An antibody Fv against a RelE/ParE family toxin

The starting design is an antibody Fv set against a RelE/ParE family toxin from a type II toxin-antitoxin system of Leptolyngbyaceae.

Target: MARRYVITTPANQDLEEILRGIADRSSFDNADRFLKQFNDKLKNIVAFPNLGKSQREWGENYRSLILNNYLIVYRVTDELVEVLRVVSGYRDLDTLFEDN

Starting design: VH: DVQLQESGPSLVKPSQTLSLTCSVTGDSVTGGGWSWIRKFPGNRLEYMGYVISRRVTFYNPSLKSRISITRDTSKNQYYLDLNSVTTEDTATYYCANLSLDYWGQGTLVTVSA VL: DIVLTQSPATLSVTPGNSVSLSCRASQSVFTSLHWYQQKSHESPRLLIKYADELESGIPSRFSGSGSGTDFTLSINSVETEDFGMYFCQQDASTLFTFGGGTKLEIK

Predicted structure:
């Protein structure tokens, strides 16, 4: 497989927050299951980057894909998939990337 | 305890717009993503699309410019609008959350002259 | 679109016997495959998520297996309450799709 991936610092922080929340509200086992689901979804994204919805309003080559009630936001170039954020619908997604 | 309930007309004439409401209780409509699904006669299920926010939506390409999914945060509701319906749009329509683990009871909509 | 093909279309079984239902995807969905039950006049109910994770409140006689393109829902010792329609669903792509369903009926 030629395409690489990276999980950005903001995306890693998003994941840690989600996993901590699941562990606190439910169980460590359910947090582990979520991490497995995320890793499996990431393998799918690397294999088939265009399965996600194009998100041109957020940036060139930005895409998103659903995992449970979360949105994985990523960017695709010829050699790289970058996971930019992992966010729930509880965030204001209309302004997610609108930093001025 | 999220609960979803569809409401709207049970009969729509061809070429009209089918408009349905989903009322959400037990959670805020701003707190998640929300879907519409339909089941045709013969038990074929079709995912229609979702809304997460005003700008973050998805529509099944087969429905293209006919479909719009919106929400009203003050009423804690979200909506389906399907334009230019034909008899082939006769189906049971369901609202559901994004992960499809909470579903409404469904509402049968018949498109007939 | 990712096409999900379920087989058989109808499965007749005597209560107490075990059955397996098949779902085949037109391309790999990895583990992003879920199973639903729908009884007459009810909405779909989630049974199995992510191929093999039993949903809370679902009896342990239900189990799921598979990854990639070939998936199986198994019901060990079918009970009378299990008769109805079963659908697989994938969320590996932005457009979610469903299988055509398997009707489980009493023999």
């Amino acid at each position: 497989m030629a395409r690489r991936y990276v999980i950005t610092t903001p995306a890693n922080q998003d994941l840690e927050e989600i996993l901590r929340g699941i562990a606190d509200r439910s169980s460590f086992d359910n947090a582990d299951r979520f991490l497995k689901q995320f890793n499996d979804k990431l393998k799918n994204i690397v294999a088939f980057p265009n399965l996600g919805k194009s998100q041109r309003e957020w940036g060139e080559n930005y895409r998103s894909l659903i995992l449970n009630n979360y949105l994985i936001v990523y960017r695709v170039t010829d050699e790289l998939v970058e996971v930019l954020r992992v966010v729930s619908g509880y965030r204001d997604l209309d302004t997610l990337f609108e930093d001025n | 305890d999220v609960q979803l309930q569809e409401s709207g007309p049970s009969l729509v004439k061809p070429s009209q717009t089918l408009s349905l409401t989903c009322s959400v209780t037990g959670d805020s409509v701003t707190g998640g993503g929300w879907s519409w699904i339909r089941k045709f006669p013969g038990n074929r299920l079709e995912y229609m699309g979702y809304v997460i926010s005003r700008r973050v939506t998805f529509y099944n390409p087969s429905l293209k410019s006919r479909i719009s999914i919106t929400r009203d945060t003050s009423k804690n509701q979200y909506y389906l609008d399907l334009n230019s319906v034909t008899t082939e749009d006769t189906a049971t329509y369901y609202c559901a959350n994004l992960s499809l683990d909470y579903w409404g009871q469904g509402t049968l909509v018949t498109v007939s002259a | 679109d990712i096409v999900l093909t379920q087989s058989p279309a109808t499965l007749s079984v005597t209560p107490g016997n075990s059955v397996s239902l098949s779902c085949r995807a037109s391309q790999s969905v990895f583990t992003s495959l879920h199973w639903y039950q729908q009884k007459s006049h009810e909405s779909p109910r989630l049974l199995i998520k992510y191929a093999d994770e039993l949903e809370s409140g679902i009896p342990s006689r239900f189990s799921g297996s598979g990854s990639g393109t070939d998936f199986t829902l198994s019901i060990n010792s079918v009970e009378t309450e299990d008769f109805g329609m079963y659908f697989c669903q994938q969320d590996a792509s932005t457009l979610f799709t469903f299988g055509g369903g398997t009707k489980l009926e009493i023999k």

All structures here are computed, and every verdict on binding is a prediction drawn from them, not a measurement. Numbering runs sequentially along each chain. Binder residues are marked VH or VL, and unmarked residues are the target's.

VL lies along the target's helix from R33 to N44, forming a salt bridge from VL D91 to K41, while its CDR-L3 reaches the loop at L51 and K53. VH Y50, VH L98 and VL F96 gather around the strand residue I66. CDR-H2 covers W58, L93 and D94, and CDR-H3 meets N68 and N69.

Round 1. The substitutions are D to E at VH position 101, which has no steady target contact, and T to S at VL position 31, which hydrogen-bonds to D40. Together they are predicted to stabilize the complex, and both enter the working design. Serine keeps the bond and glutamate makes no lasting contact, so the contacts leave the gain unexplained.

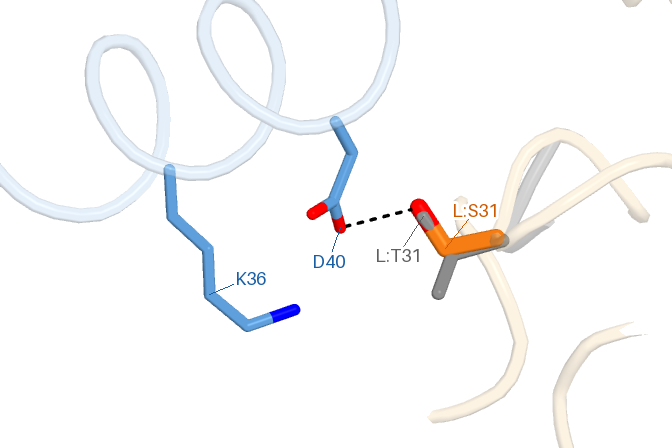
T to S at VL position 31, with the old side chain gray, the new one orange, and target K36 and D40 blue. Throughout, dashed lines are the polar contacts of just the one model drawn; the text counts only contacts that most of the models share.

Round 2. R to N at VH position 55 accompanies Y to H at VL position 50. The arginine contacts D94 and pairs with E98; the tyrosine lies against Q37 and L67 and bonds to the N68 backbone. Severe destabilization is predicted, and no reliable pose emerges. Losing either the charge pair or the tyrosine's reach could be responsible.

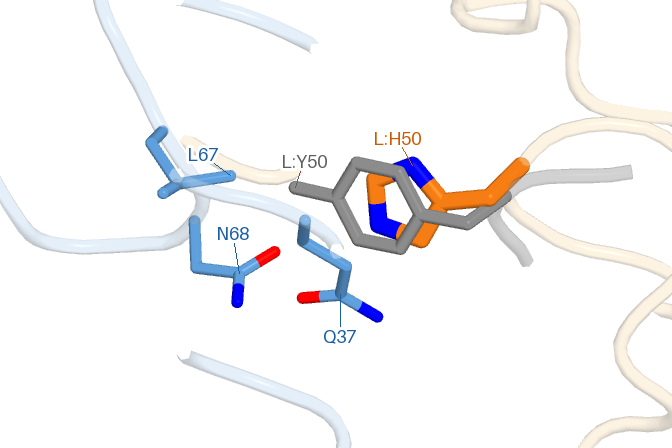
Y to H at VL position 50, with target Q37, L67 and N68.

Round 3. This round combines T to W at VH position 30, F to E at VH position 58 and T to E at VL position 94. VH T30 grazes Y90 and R91, VH F58 rests on K53, and VL T94 hydrogen-bonds to the backbone of L51 and K53. The set is predicted to destabilize the complex greatly. The binder cannot be placed with confidence, and no single substitution can be blamed.

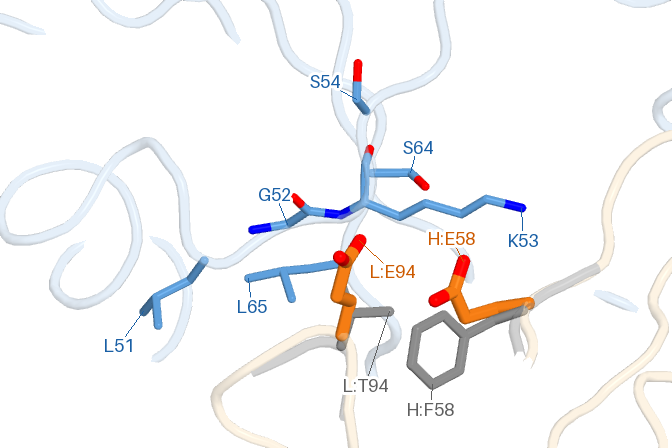
T to E at VL position 94 and F to E at VH position 58, near target L51, K53 and L65.

Round 4. V to I at VL position 29 alters a CDR-L1 residue without steady target contact. The prediction is a more stable complex, and the substitution is kept. Isoleucine makes no steady contact either, though VL E53 now packs against Q37. The extra methyl group may act indirectly by settling the loop.

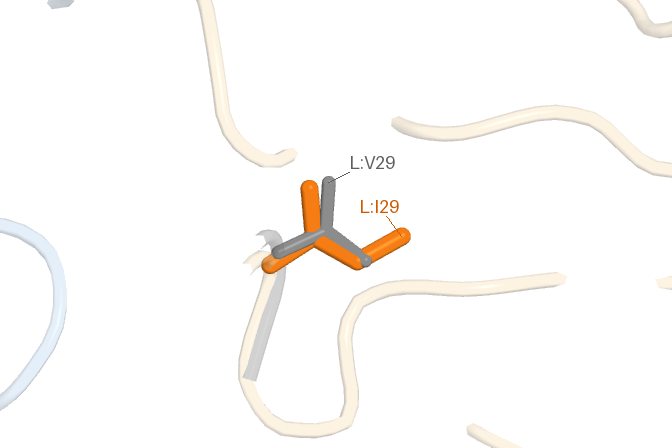
V to I at VL position 29, with no target residue near enough to draw.

Round 5. G to N at VH position 32, which brushes Y90, comes with F to V at VL position 30, which covers K43, N44, A47 and F48. Predicted stability is essentially unchanged, so the working design stands. Asparagine has no steady contact, and valine sits against D40, K43 and N44. Backbone bonding to N44 passes from VL A92 to VL S28, among other gains and losses that may cancel.

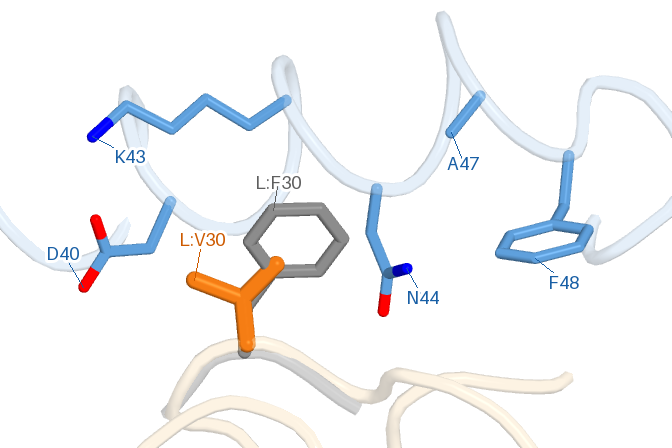
F to V at VL position 30, with target D40, K43, N44, A47 and F48.

Round 6. I to P at VH position 52 replaces a residue lying against Y90 and L93, and T to V at VL position 94 replaces the partner of L51 and K53. The pair is predicted to destabilize the complex sharply, leaving no trustworthy pose. Valine lacks threonine's hydroxyl and proline may distort CDR-H2; either could explain it.

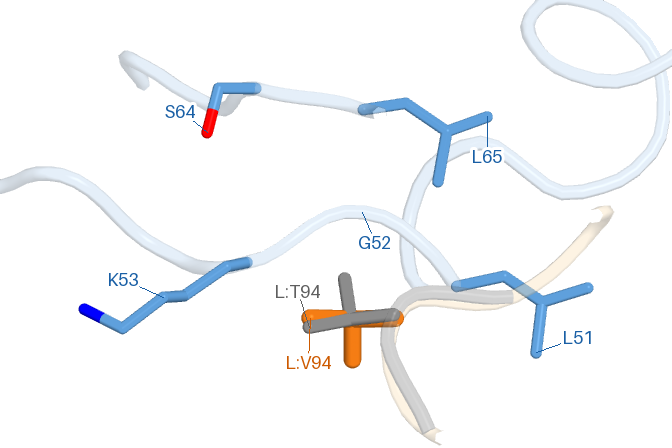
T to V at VL position 94, overlaid on the earlier pose, with target L51, G52 and K53.

Round 7. S to Y at VL position 93 enlarges a residue that touches L51. A large loss of stability is predicted. There is no dependable pose to inspect, but the ring plausibly crowds the place where CDR-L3 meets the target.

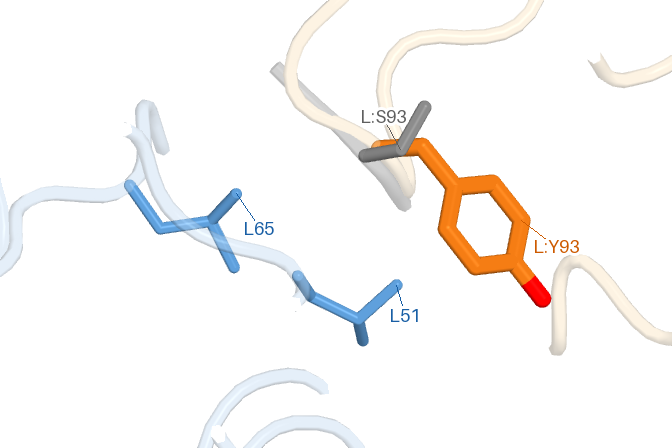
S to Y at VL position 93, with target L51 and L65.

Round 8. T to N at VL position 94 changes only the residue bonded to L51 and K53. It is predicted to destabilize the complex strongly. Asparagine bonds instead to the backbone of S64 and I66 and leans on L65, while VH F58 loses K53. These new bonds apparently cannot replace threonine's hold on the loop.

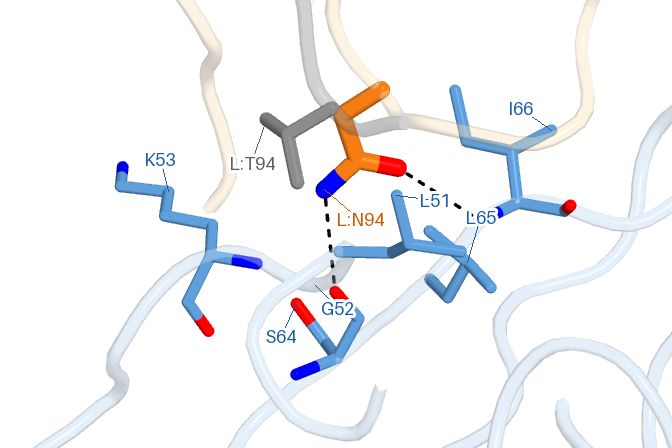
T to N at VL position 94, with target L51, K53, S64, L65 and I66.

Round 9. G to N at VH position 32 and F to V at VL position 30 return, with I to L at VH position 52. The glycine skims Y90, the phenylalanine covers K43, N44, A47 and F48, and the isoleucine meets Y90 and L93. The combination is predicted to stabilize the complex, and all three are carried forward. Leucine adds L71 to those two contacts, valine sits as in round 5, and asparagine only skims Y90. Since the other two were neutral together, leucine likely supplies the gain by filling this hydrophobic patch better.

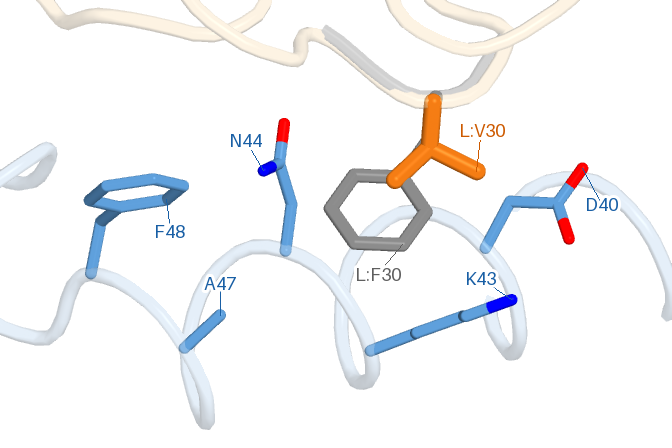
F to V at VL position 30, beside target D40, K43, N44 and F48.

Round 10. D to P at VL position 91 replaces a residue that holds K41 by both a salt bridge and a backbone hydrogen bond. The modelled complex is far less stable. The backbone bond survives, but the bridge is gone and VL S32 also loses K41, suggesting that this lysine needs an acidic partner.

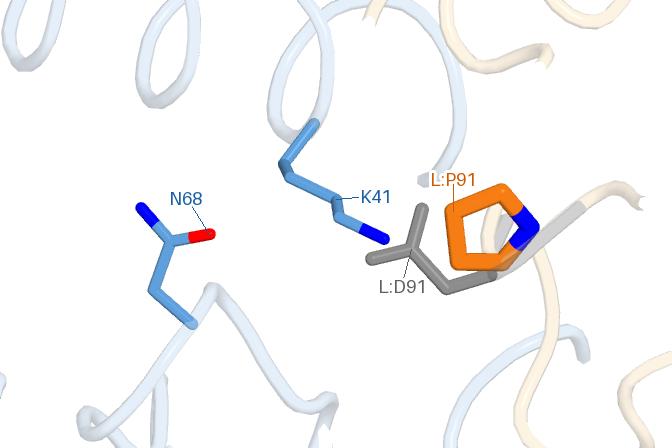
D to P at VL position 91, with target K41 and N68.

Round 11. T to K at VH position 57 changes a residue in glancing contact with K53. Predicted stability holds level, and the substitution is not kept. The new lysine is equally peripheral, probably pointing away from the interface.

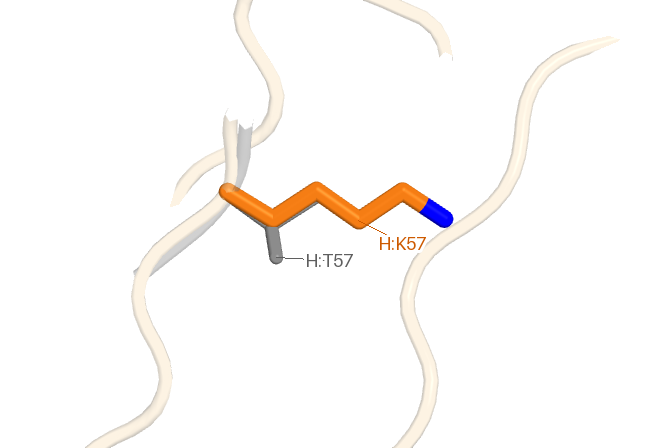
T to K at VH position 57, with no target residue close enough to show.

Round 12. L to V at VH position 52 shortens the side chain on L71, Y90 and L93, while I to V at VL position 29 shortens one that scarcely reaches N44. The two are predicted to destabilize the complex. VH V52 retains only L93, and VL V30 loses K43. Rounds 4 and 9 suggest that both substitutions may contribute.

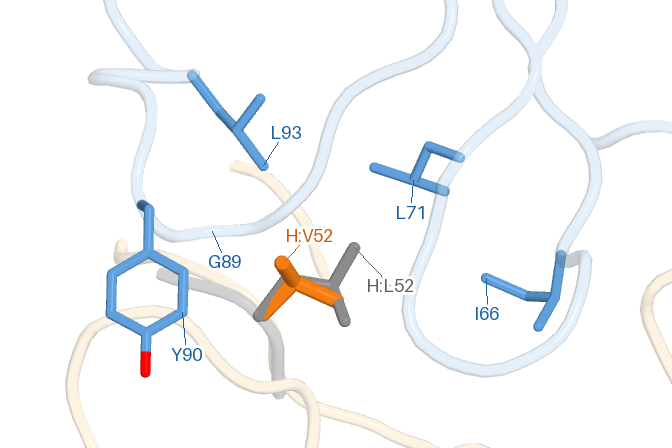
L to V at VH position 52, with target L71, Y90 and L93.

Round 13. The substitutions are Y to K at VH position 50, V to A at VH position 56 and E to L at VL position 53. The tyrosine rests on I66, the valine on W58 and L93, and the glutamate touches R33 and bonds to Q37. Heavy destabilization is predicted, with no convincing pose. Lost hydrophobic packing or the lost hydrogen bond could be the cause.

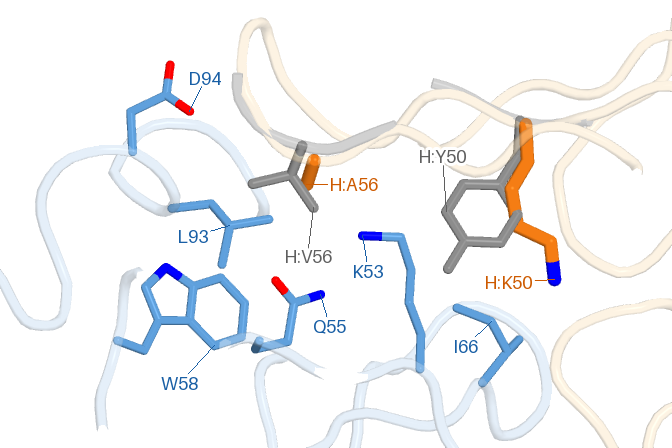
V to A at VH position 56 and Y to K at VH position 50, overlaid on the earlier pose, with target W58, I66 and L93.

Round 14. D to E at VL position 91 lengthens the acid paired with K41. The complex is predicted to be about as stable as before, and aspartate stays. Glutamate preserves both links to K41 and adds contacts with L67 and the N68 backbone. Taken with round 10, this suggests that charge matters more than length.

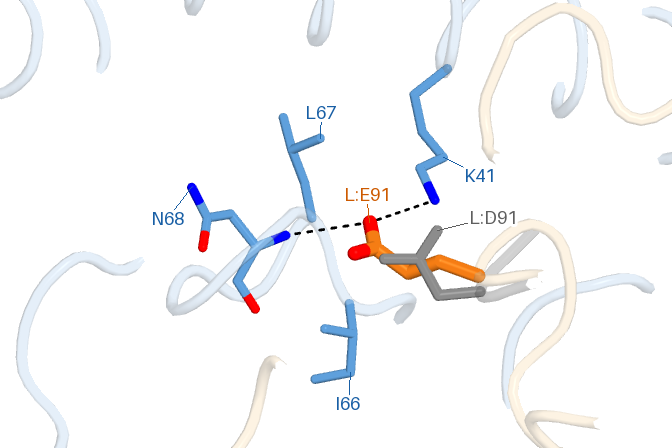
D to E at VL position 91, with target K41, L67 and N68.

Round 15. Y to W at VH position 50 enlarges the ring against I66. This is predicted to destabilize the complex. Tryptophan still meets I66, but VH L98 loses N69, perhaps because the added bulk nudges CDR-H3.

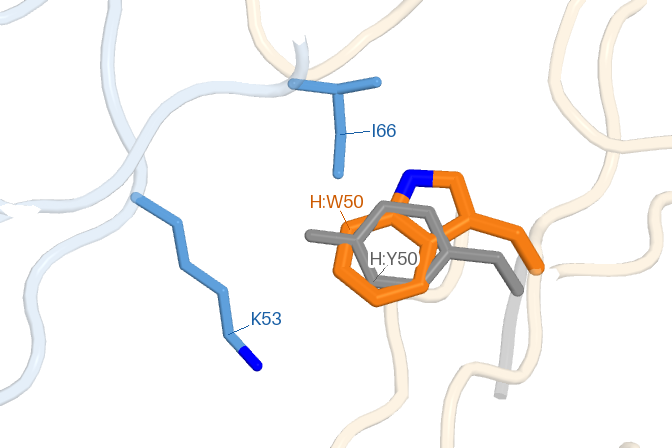
Y to W at VH position 50, with target K53 and I66.

Round 16. F to W at VH position 58 and S to T at VH position 99 join I to V at VL position 29. The phenylalanine lies on K53, the serine touches N68 and hydrogen-bonds to N69, and the isoleucine grazes N44. A much less stable complex is predicted. Tryptophan keeps K53, while threonine keeps N68 but loses the bonds to N69. That loss may matter, though the other substitutions could share the blame.

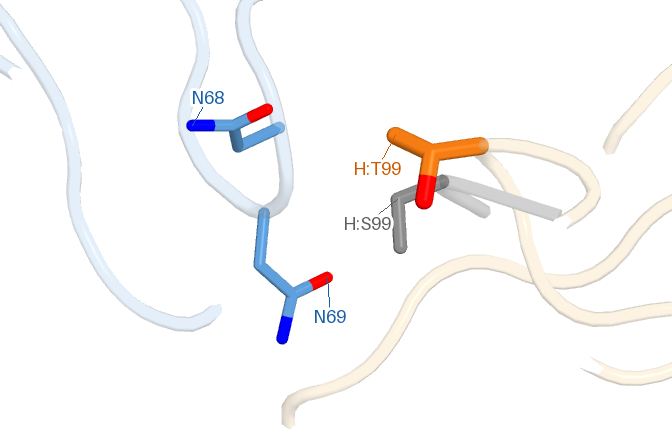
S to T at VH position 99, with target N68 and N69.

The best design is the working design from round 9, predicted to form a far more stable complex than the start. It carries VH N32, VH L52 and VH E101 with VL I29, VL V30 and VL S31.

Final design: VH: DVQLQESGPSLVKPSQTLSLTCSVTGDSVTGNGWSWIRKFPGNRLEYMGYVLSRRVTFYNPSLKSRISITRDTSKNQYYLDLNSVTTEDTATYYCANLSLEYWGQGTLVTVSA VL: DIVLTQSPATLSVTPGNSVSLSCRASQSIVSSLHWYQQKSHESPRLLIKYADELESGIPSRFSGSGSGTDFTLSINSVETEDFGMYFCQQDASTLFTFGGGTKLEIK

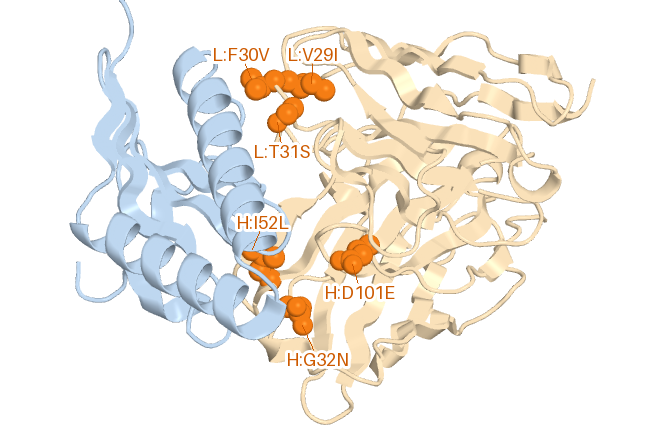
The final complex, with the target pale blue, the binder pale orange and side chains that differ from the start as orange spheres.

Against this target, the predictions favor threonine at VL 94 for the backbone of L51 and K53, an acid at VL 91 for K41, and leucine at VH 52 for the patch of L71, Y90 and L93. They prefer tyrosine to tryptophan at VH 50, over I66, and isoleucine to valine at VL 29. Less directly, since these changed only in combinations, they support keeping VH R55, VH V56, VH F58, VH S99, VL Y50 and VL E53. They disfavor a large ring at VL 93, losing the charge that faces K41, and trading away the hydrogen bonds of VL T94, even for new ones nearby.